Q: How does an antibody hold a helical surface where glutamates and aspartates sit among arginines, with leucines in between? Charges need opposite partners, while the leucines need greasy ones. The target is apoptosis inhibitor 5, or possibly one domain of it, and the binder is an Fv, a heavy-chain and a light-chain variable domain. Residues are numbered sequentially along each chain shown.
Target sequence: MAETSDDSPDVEKLYEYGERLNDAKDKFQHASDYEAILKATEEGSVKVKQLAAQLVPKFFKYFPTLSDRALNRHLELCEDDELGVRVQAIRGLPLLCKENPEHLPRIVDALGLLLLPAGETVERDAVHKALMTLLRRDIKSEFFCDG
Starting Fv: VH: QVQLVQSGAEVKKPGASVKVSCKASGYSFTKRRISWVRQAPGQGLEWMGVIFNPNLTFYAQKLQGRVTMTTDTSTSTAYMELRSLRSDDTAVYYCARQKINYMGVWGQGTTVTVSS VL: DIQMTQSPSSLSASVGDRVTITCRASEDVSYYLSWYQQKPGKAPKLLIYAASTLKTGVPSRFSGSGSGTDFTLTISSLQPEDFATYYCQQLRPPSTFGQGTKLEIK

Folding the sequences together gives this model.
């Protein structure tokens, strides 16, 4: 579990939202917590944005009415000025289309566009790993359908 | 606060070249994706191209062969060079930080006038 | 290259009016569509990105809709500062702008 590092009440609030969502039986009734996480992607510190980059994809499938906003906000994190935020957000991209394959073309397009300028080794590796995850998932789907 | 500051106005003759600079300030220059857009007097915006890194650029088809976009990360500066200038290259030239979904930070513009 | 066609090319309206500007792409651009406002002598200013997402700090009277090939910018109640030229931009490489819509006071 993440440390309660907490220099910041804003980080503590995000942990609370994440814990409530994690523990809830009926997660869709906690849309306000998810909306707060999305808002944090706009205004938060580096630590807040890093945590939000984990939480947004983790709970994405439970909030289809917020999916466009969540996807747009997460793609913003993939282009954040801070390398650590970008890498965390990129690692979460495959999860945004795991249960929602309608987002796959947009996620693949984004990964391709992120790979082109990636100069940092860890960022490039994250993009490559995300693409390989999606390719392996697609290969399994084709094999299953054939077999 | 993030700013892109461009070099000053230029007057050129047909056949010459121009090189416009675009310096990022107010933050660390961590992304090399800079686009260039021009606007002729009384006309609309025309996208010219984008540079991702020294080995990867995309140019508008109309400008292929005449334009070169470069960056210098040590000075946080992007450059656009347009060669073989013609009178219809007279325009304001903008640099902008291009992201996947938008261009949110724009330079102030550089007026380039091409006249005999 | 993908062509972007804006309608109308110019428009006269009064303060308080609702204004709708449309943008059509010659090919599917998914959600890679942004809207800009430009006043004379100034660089364009981003209003809307990803077809419908309002940029932070832009007044809520601006809204965007659409996906694929057909997109709309709406200003729900015009203010005096909204008289400007508006551009759509598709961001699939190579990127292209619409020809612009000049919004003038009636």
């Amino acid at each position: 579990m993440a440390e309660t590092s907490d220099d910041s009440p804003d980080v503590e609030k995000l942990y609370e939202y994440g814990e409530r969502l994690n523990d809830a039986k009926d997660k869709f009734q906690h849309a306000s917590d998810y909306e707060a996480i999305l808002k944090a992607t706009e205004e938060g510190s580096v630590k807040v944005k890093q945590l939000a980059a984990q939480l947004v994809p983790k709970f994405f499938k439970y909030f289809p009415t917020l999916s466009d906003r969540a996807l747009n906000r997460h793609l913003e994190l993939c282009e954040d000025d801070e390398l650590g935020v970008r890498v965390q957000a990129i690692r979460g991209l495959p999860l945004l289309c795991k249960e929602n394959p309608e987002h796959l073309p947009r996620i693949v397009d984004a990964l391709g566009l992120l790979l082109l300028p990636a100069g940092e080794t860890v960022e490039r590796d994250a993009v490559h790993k995300a693409l390989m995850t999606l390719l392996r998932r697609d290969i399994k789907s084709e094999f299953f359908c054939d077999g | 606060q993030v700013q892109l500051v461009q070099s000053g106005a230029e007057v050129k003759k047909p056949g010459a070249s121009v090189k416009v600079s675009c310096k990022a300030s107010g933050y660390s220059f961590t992304k090399r994706r800079i686009s260039w857009v021009r606007q002729a007097p009384g006309q609309g915006l025309e996208w010219m191209g984008v540079i991702f890194n020294p080995n990867l650029t995309f140019y508008a088809q109309k400008l292929q062969g005449r334009v070169t976009m470069t960056t210098d990360t040590s000075t946080s500066t992007a450059y656009m060079e347009l060669r073989s200038l013609r009178s219809d290259d007279t325009a304001v030239y903008y640099c902008a930080r291009q992201k996947i979904n938008y261009m949110g930070v724009w330079g102030q513009g550089t007026t380039v006038t091409v006249s005999s | 290259d993908i062509q972007m066609t804006q309608s109308p090319s110019s428009l006269s309206a009064s303060v308080g009016d609702r204004v709708t500007i449309t943008c059509r792409a010659s090919e599917d651009v998914s959600y890679y569509l942004s809207w800009y406002q430009q006043k004379p002598g100034k660089a364009p200013k981003l209003l809307i990105y990803a077809a419908s997402t309002l940029k932070t700090g832009v007044p809520s009277r601006f809204s965007g809709s659409g996906s694929g090939t057909d997109f709309t910018l709406t200003i729900s109640s015009l203010q005096p500062e909204d008289f400007a030229t508006y551009y759509c931009q598709q961001l699939r490489p190579p990127s292209t702008f619409g020809q612009g819509t000049k919004l003038e006071i009636k």

A: At the start, heavy-chain Arg33 and Arg97 pair with target Glu79 and Asp81, and light-chain Arg92 pairs with target Asp109. Heavy-chain Phe52, Leu56 and Ile100 cover the target's leucines. All of this is computed: structures and effects alike come from a structure prediction model and its interface score, and no experiment confirms them.

Q: The first variant carries one mutation in the third heavy-chain CDR, asparagine 101 to leucine. How does it fare?

A: It scores above the starting design and becomes the parent. Asn101 only grazes target Leu75 and Arg106, whereas Leu101 packs against Leu75. A likely reason is that a greasy side chain suits a leucine better than a polar amide does. Nearby, light-chain Lys55 also gains a salt bridge with target Glu76.

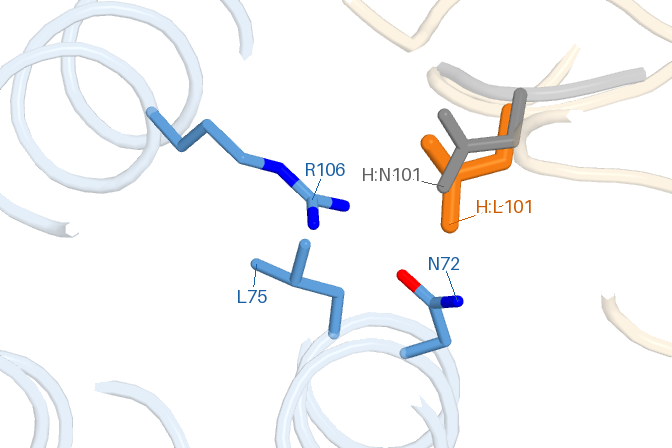
Heavy-chain asparagine 101 to leucine, near target Asn72, Leu75 and Arg106, with the old side chain gray, the new one orange and the target's residues blue. Here and below, any dashes link polar atoms that lie close in one sampled model; the text follows the consensus of the predictions, so the two can differ.

Q: Next, heavy-chain leucine 101 to valine joins two mutations in the first light-chain CDR, tyrosine 31 to arginine and tyrosine 32 to leucine.

A: This variant scores far below the parent, which stays. Val101 loses the firm packing on target Leu75. Light-chain Tyr31 rests on target Arg106; Arg31 finds a salt bridge with Asp68 but also sits near Arg106, so repulsion may be part of the cost. Light-chain Leu32 drops Tyr32's contacts with Asp109 and Leu113. The three effects cannot be separated.

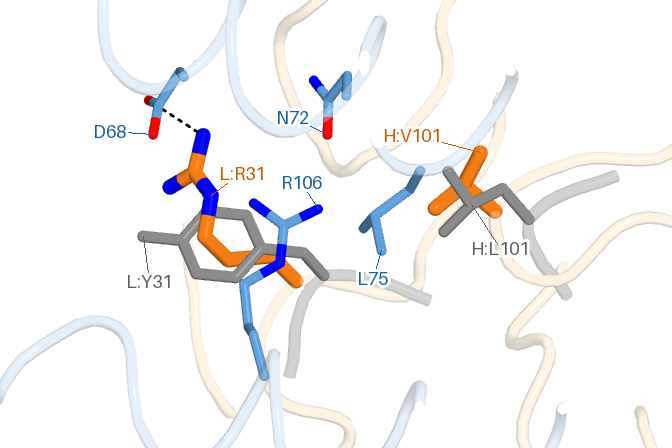
Light-chain tyrosine 31 to arginine and heavy-chain leucine 101 to valine, near target Asp68, Asn72, Leu75 and Arg106.

Q: What about heavy-chain leucine 56 to isoleucine, in the second CDR, with heavy-chain leucine 101 to proline and light-chain tyrosine 31 to threonine?

A: Again the score lands far below the parent's. Ile56 still packs on target Leu116, as Leu56 does. Pro101, however, leaves Leu75 and merely grazes Glu79, while light-chain Thr31 has only a weak touch on Arg106 where Tyr31 packs. Lost greasy contact at heavy-chain 101 is a plausible factor, though the variant does not isolate it.

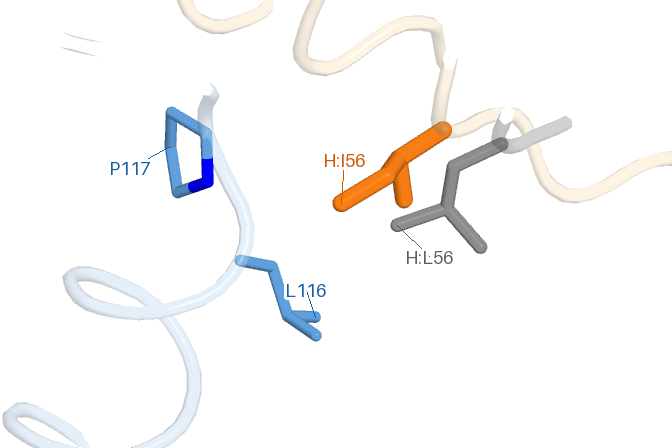
Heavy-chain leucine 56 to isoleucine, beside target Leu116 and Pro117.

Q: And heavy-chain leucine 56 to phenylalanine, light-chain tyrosine 31 to threonine, and light-chain proline 93 to tyrosine in the third CDR?

A: The variant scores level with the parent, so nothing is carried forward. Phe56 keeps the packing on target Leu116, and light-chain Tyr93 keeps Pro93's packing on Leu113. Light-chain Thr31 again loses most of Tyr31's contact with Arg106. Gains elsewhere, such as heavy-chain Ile100 on target Ala110, may offset that loss.

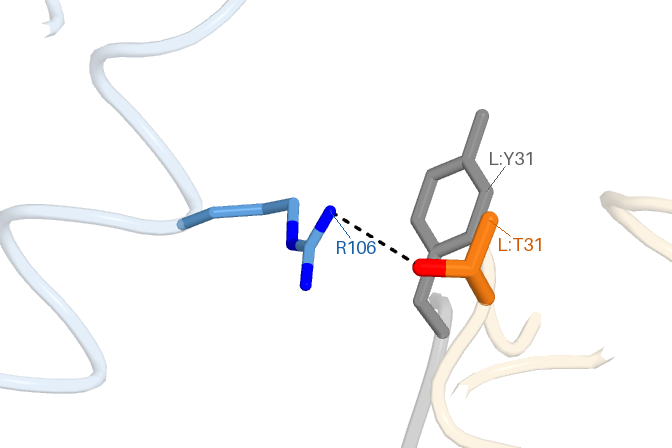
Light-chain tyrosine 31 to threonine, beside target Arg106.

Q: Consider heavy-chain arginine 97 to asparagine with two light-chain mutations: threonine 53 to valine in the second CDR and arginine 92 to histidine in the third.

A: Far below the parent. Arg97 holds a salt bridge with target Asp81, and Asn97 has no steady contact. Light-chain Arg92 holds another with Asp109, which His92 only brushes. Light-chain Val53 swaps Thr53's hydrogen bond to Asn72 for packing. Losing two charge pairs on an acidic surface probably matters most, but the mutations come together.

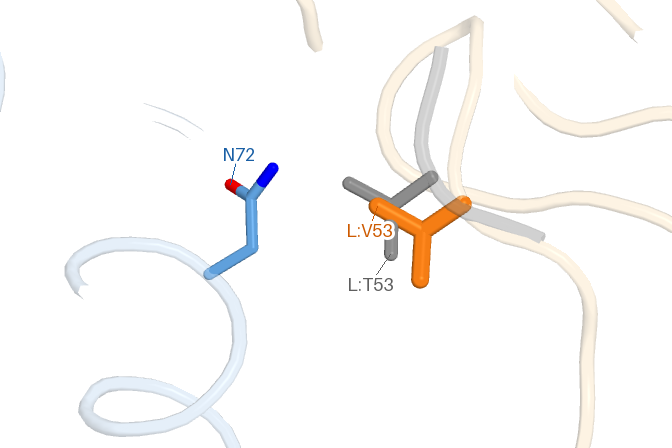
Light-chain threonine 53 to valine, beside target Asn72.

Q: Suppose heavy-chain arginine 32 becomes lysine, heavy-chain arginine 97 becomes leucine, and light-chain tyrosine 49, a framework residue, becomes histidine.

A: That variant scores below the parent. Arg32 lies near target Arg86, a like charge, and Lys32 instead forms a salt bridge with Asp81. Leu97 has no steady contact in place of Arg97's own bridge to Asp81. Light-chain His49 keeps Tyr49's hydrogen bond to Glu76 but loses the one to Arg73 and the packing. Perhaps a relocated charge pair does not fully replace the original, though His49 may also contribute.

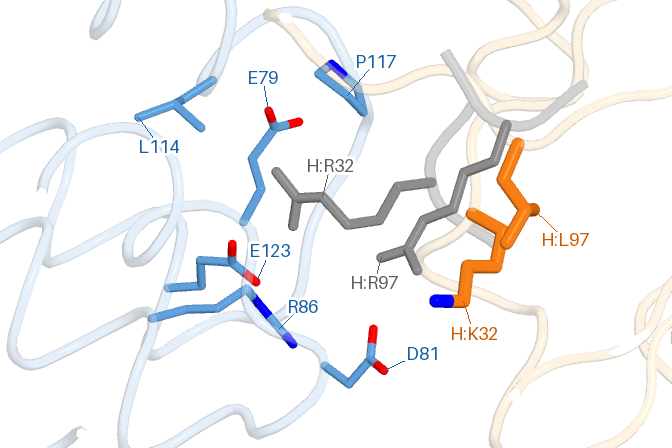
Heavy-chain arginine 32 to lysine and arginine 97 to leucine, near target Glu79, Asp81, Arg86, Leu114, Pro117 and Glu123.

Q: Heavy-chain tyrosine 102 to isoleucine, in the third CDR, is a single mutation. What follows?

A: The score matches the parent's, and the parent stays. Tyr102 packs on target Glu76 and hydrogen-bonds to it; Ile102 has no steady contact. Heavy-chain Lys99 meanwhile gains a hydrogen bond to the backbone of target Glu79, and Ile100 packs on Ala110. These gains may balance the loss.

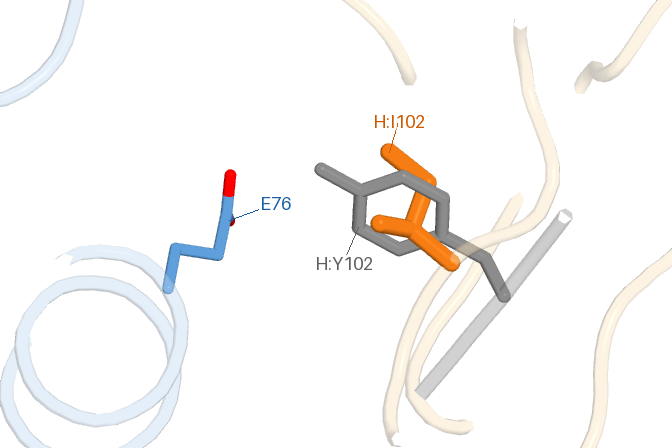
Heavy-chain tyrosine 102 to isoleucine, beside target Glu76.

Q: Another trio: heavy-chain phenylalanine 52 to isoleucine, light-chain tyrosine 49 to tryptophan, and light-chain threonine 53 to glutamate.

A: It scores above the parent, and all three mutations are carried forward. Ile52 packs on target Leu116 and Pro117 just as Phe52 does. Light-chain Trp49 gives up Tyr49's hydrogen bonds to Arg73 and Glu76 but packs across Asn72, Arg73 and Glu76. Light-chain Glu53 keeps Thr53's hydrogen bond to Asn72 and adds a salt bridge with Arg73. Opposite charges meeting there may help, though no single mutation earns the credit.

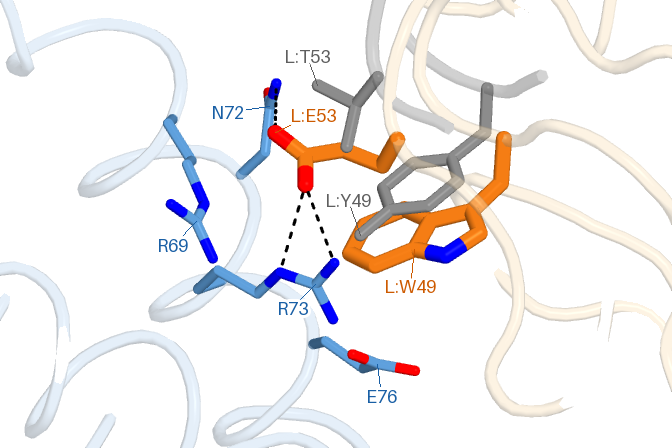
Light-chain tyrosine 49 to tryptophan and threonine 53 to glutamate, near target Arg69, Asn72, Arg73 and Glu76.

Q: On that parent, three light-chain mutations: tyrosine 32 to tryptophan, alanine 50 to histidine, and glutamate 53 to tyrosine.

A: No real change in score, so the parent remains. Trp32 keeps Tyr32's hydrogen bond to target Asp109 and packs more widely, reaching Ala110. His50 exchanges Ala50's packing on Asn72 for a hydrogen bond there and packing on Arg106. Tyr53 loses Glu53's salt bridge with Arg73 yet packs on Arg69, Asn72 and Arg73. Broader aromatic contact may make up for the missing charge pair.

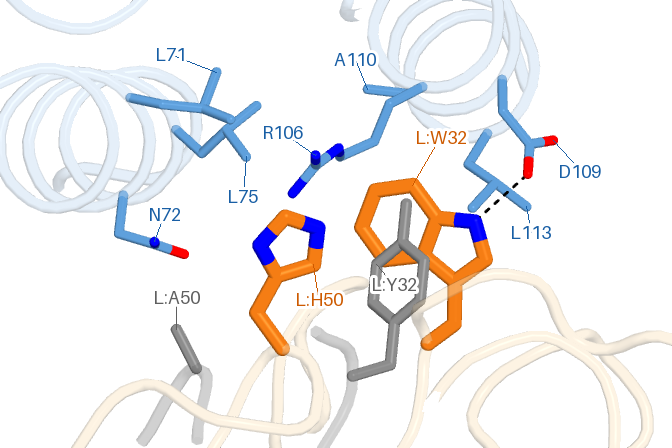
Light-chain tyrosine 32 to tryptophan and alanine 50 to histidine, near target Leu71, Asn72, Leu75, Arg106, Asp109, Ala110 and Leu113.

Q: Now light-chain serine 30 to alanine, tyrosine 32 to methionine, and glutamate 53 to arginine.

A: The variant falls far below the parent. In the parent, Ser30 has slight contact with target Arg106, Tyr32 engages Asp109 and Leu113, and Glu53 pairs with Arg73. The model cannot place any of the three new side chains reliably, so contacts offer no firm explanation. Arg53 does put positive charge where Glu53 meets an arginine, a plausible source of trouble.

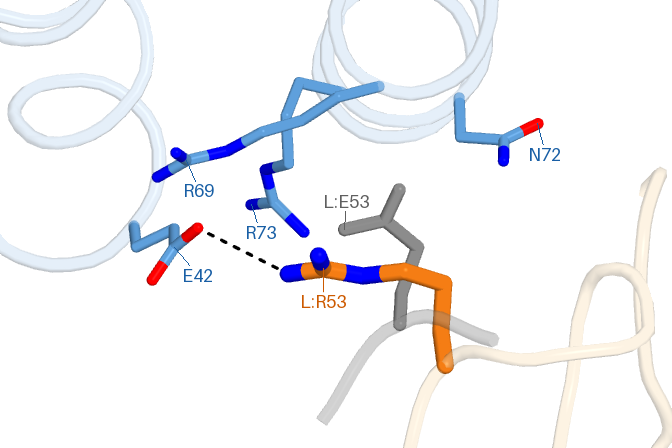
Light-chain glutamate 53 to arginine, near target Glu42, Arg69, Asn72 and Arg73.

Q: What do heavy-chain phenylalanine 29 to tyrosine, heavy-chain isoleucine 52 to tyrosine, and light-chain tyrosine 31 to phenylalanine do together?

A: Together they score above the parent and are carried forward. Yet the contacts hardly move: position 29, in the first heavy-chain CDR, has no steady contact before or after, Tyr52 packs on target Leu116 and Pro117 as Ile52 does, and light-chain Phe31 stays on Arg106 like Tyr31. The contacts do not explain the gain.

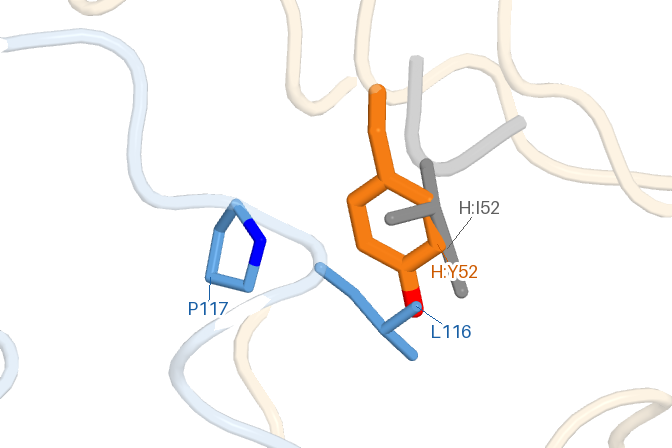
Heavy-chain isoleucine 52 to tyrosine, beside target Leu116 and Pro117.

Q: Heavy-chain lysine 31 to leucine, heavy-chain lysine 99 to histidine, and light-chain phenylalanine 31 to valine?

A: The result is a score below the parent's. Heavy-chain position 31 has no steady contact either way. His99 still packs on target Glu79 but loses Lys99's hydrogen bond to that residue's backbone; weaker positive charge beside a glutamate may be a handicap. Light-chain Val31 continues to pack on Arg106, as Phe31 does, while light-chain Ala50 loses Asn72.

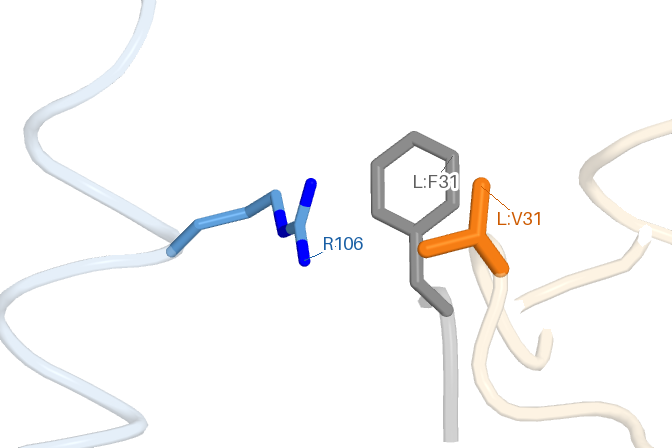
Light-chain phenylalanine 31 to valine, beside target Arg106.

Q: Light-chain tyrosine 32 to arginine, alone?

A: Below the parent, and here a single mutation is responsible. Tyr32 hydrogen-bonds to target Asp109 and packs on both Asp109 and Leu113. Arg32 forms a salt bridge with Asp109 and still packs on Leu113. The new charge pair apparently does not repay the loss of the aromatic ring.

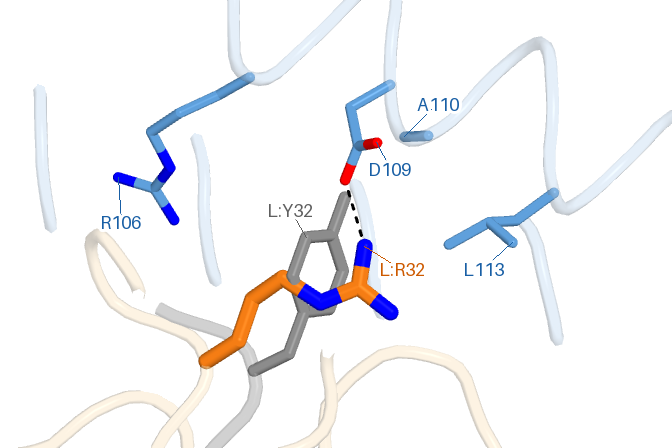
Light-chain tyrosine 32 to arginine, near target Arg106, Asp109, Ala110 and Leu113.

Q: Take heavy-chain leucine 56 to isoleucine, light-chain phenylalanine 31 to serine, and light-chain tryptophan 49 to tyrosine.

A: This one also scores below the parent. Ile56 retains Leu56's packing on target Leu116. Light-chain Ser31 loses Phe31's contact with Arg106, probably because it is so small. Light-chain Tyr49 regains hydrogen bonds to Arg73 and Glu76 but gives up Trp49's packing on Asn72 and Arg73. The shares of blame stay unknown.

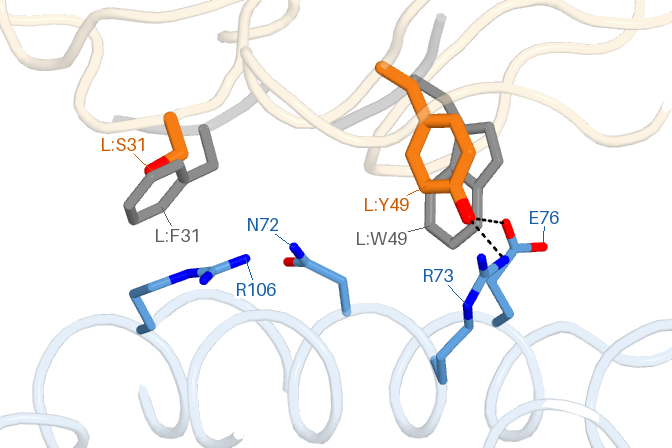
Light-chain tryptophan 49 to tyrosine and phenylalanine 31 to serine, near target Asn72, Arg73, Glu76 and Arg106.

Q: And heavy-chain isoleucine 100 to tyrosine, with light-chain phenylalanine 31 to valine and tryptophan 49 to tyrosine?

A: It scores far below the parent. Tyr100 keeps the backbone hydrogen bond to target Glu79 and reaches Leu75, but loses Ile100's packing on Leu114. Light-chain Val31 now has only a faint contact with Arg106, and Tyr49 again packs less broadly than Trp49. A larger, more polar side chain may fit poorly among leucines, though the other two mutations cloud the point.

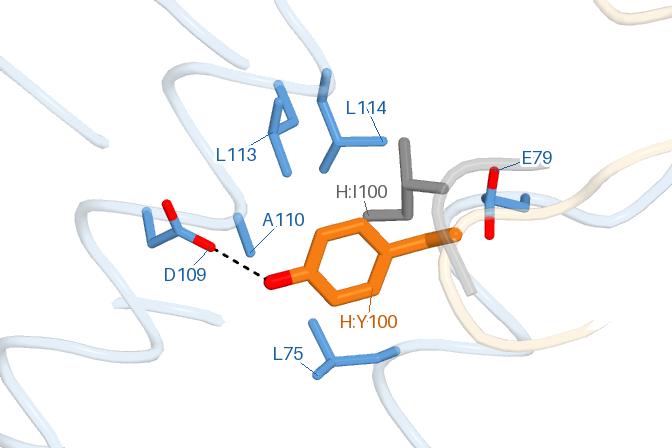
Heavy-chain isoleucine 100 to tyrosine, near target Leu75, Glu79, Asp109, Ala110, Leu113 and Leu114.

Q: Which design stands at the end?

A: The parent from the variant with heavy-chain Tyr29 and Tyr52 and light-chain Phe31. It also carries heavy-chain Leu101 and light-chain Trp49 and Glu53, and it scores far above the starting design.
Final Fv: VH: QVQLVQSGAEVKKPGASVKVSCKASGYSYTKRRISWVRQAPGQGLEWMGVIYNPNLTFYAQKLQGRVTMTTDTSTSTAYMELRSLRSDDTAVYYCARQKILYMGVWGQGTTVTVSS VL: DIQMTQSPSSLSASVGDRVTITCRASEDVSFYLSWYQQKPGKAPKLLIWAASELKTGVPSRFSGSGSGTDFTLTISSLQPEDFATYYCQQLRPPSTFGQGTKLEIK

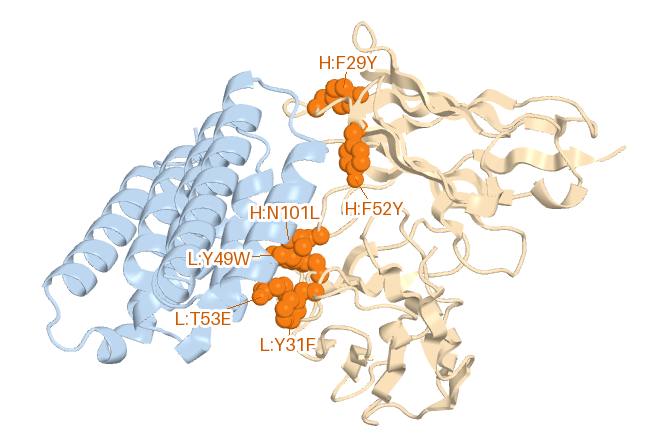
The whole final complex, with the target pale blue, the binder pale orange and the side chains that differ from the start shown as orange spheres.

Q: What, then, does this target want from a binder?

A: The predictions favor positive charge facing the acids: heavy-chain Arg33 and Lys99 at target Glu79, heavy-chain Arg97 at Asp81, and light-chain Arg92 at Asp109. Every variant that replaces Arg97 scores lower, always in company; Arg33 is never tested. They favor greasy side chains at heavy-chain 100 and 101, where leucine at 101 is the clearest single gain. Heavy-chain 52 and 56 need to cover Leu116, and several greasy or aromatic residues do so.

On the light chain, an aromatic residue suits position 32, and arginine there costs score on its own. Position 31 favors an aromatic on Arg106, less certainly, since threonine appears in one variant that holds level. Tryptophan at 49 and glutamate at 53 look favorable beside Arg73, but they arrive together, and tyrosine at 53 is also tolerated in combination. Heavy-chain 102 is forgiving. What to avoid is stripping away the arginines that meet acids, placing positive charge near the target's own arginines, and shrinking the side chains that cover its leucines.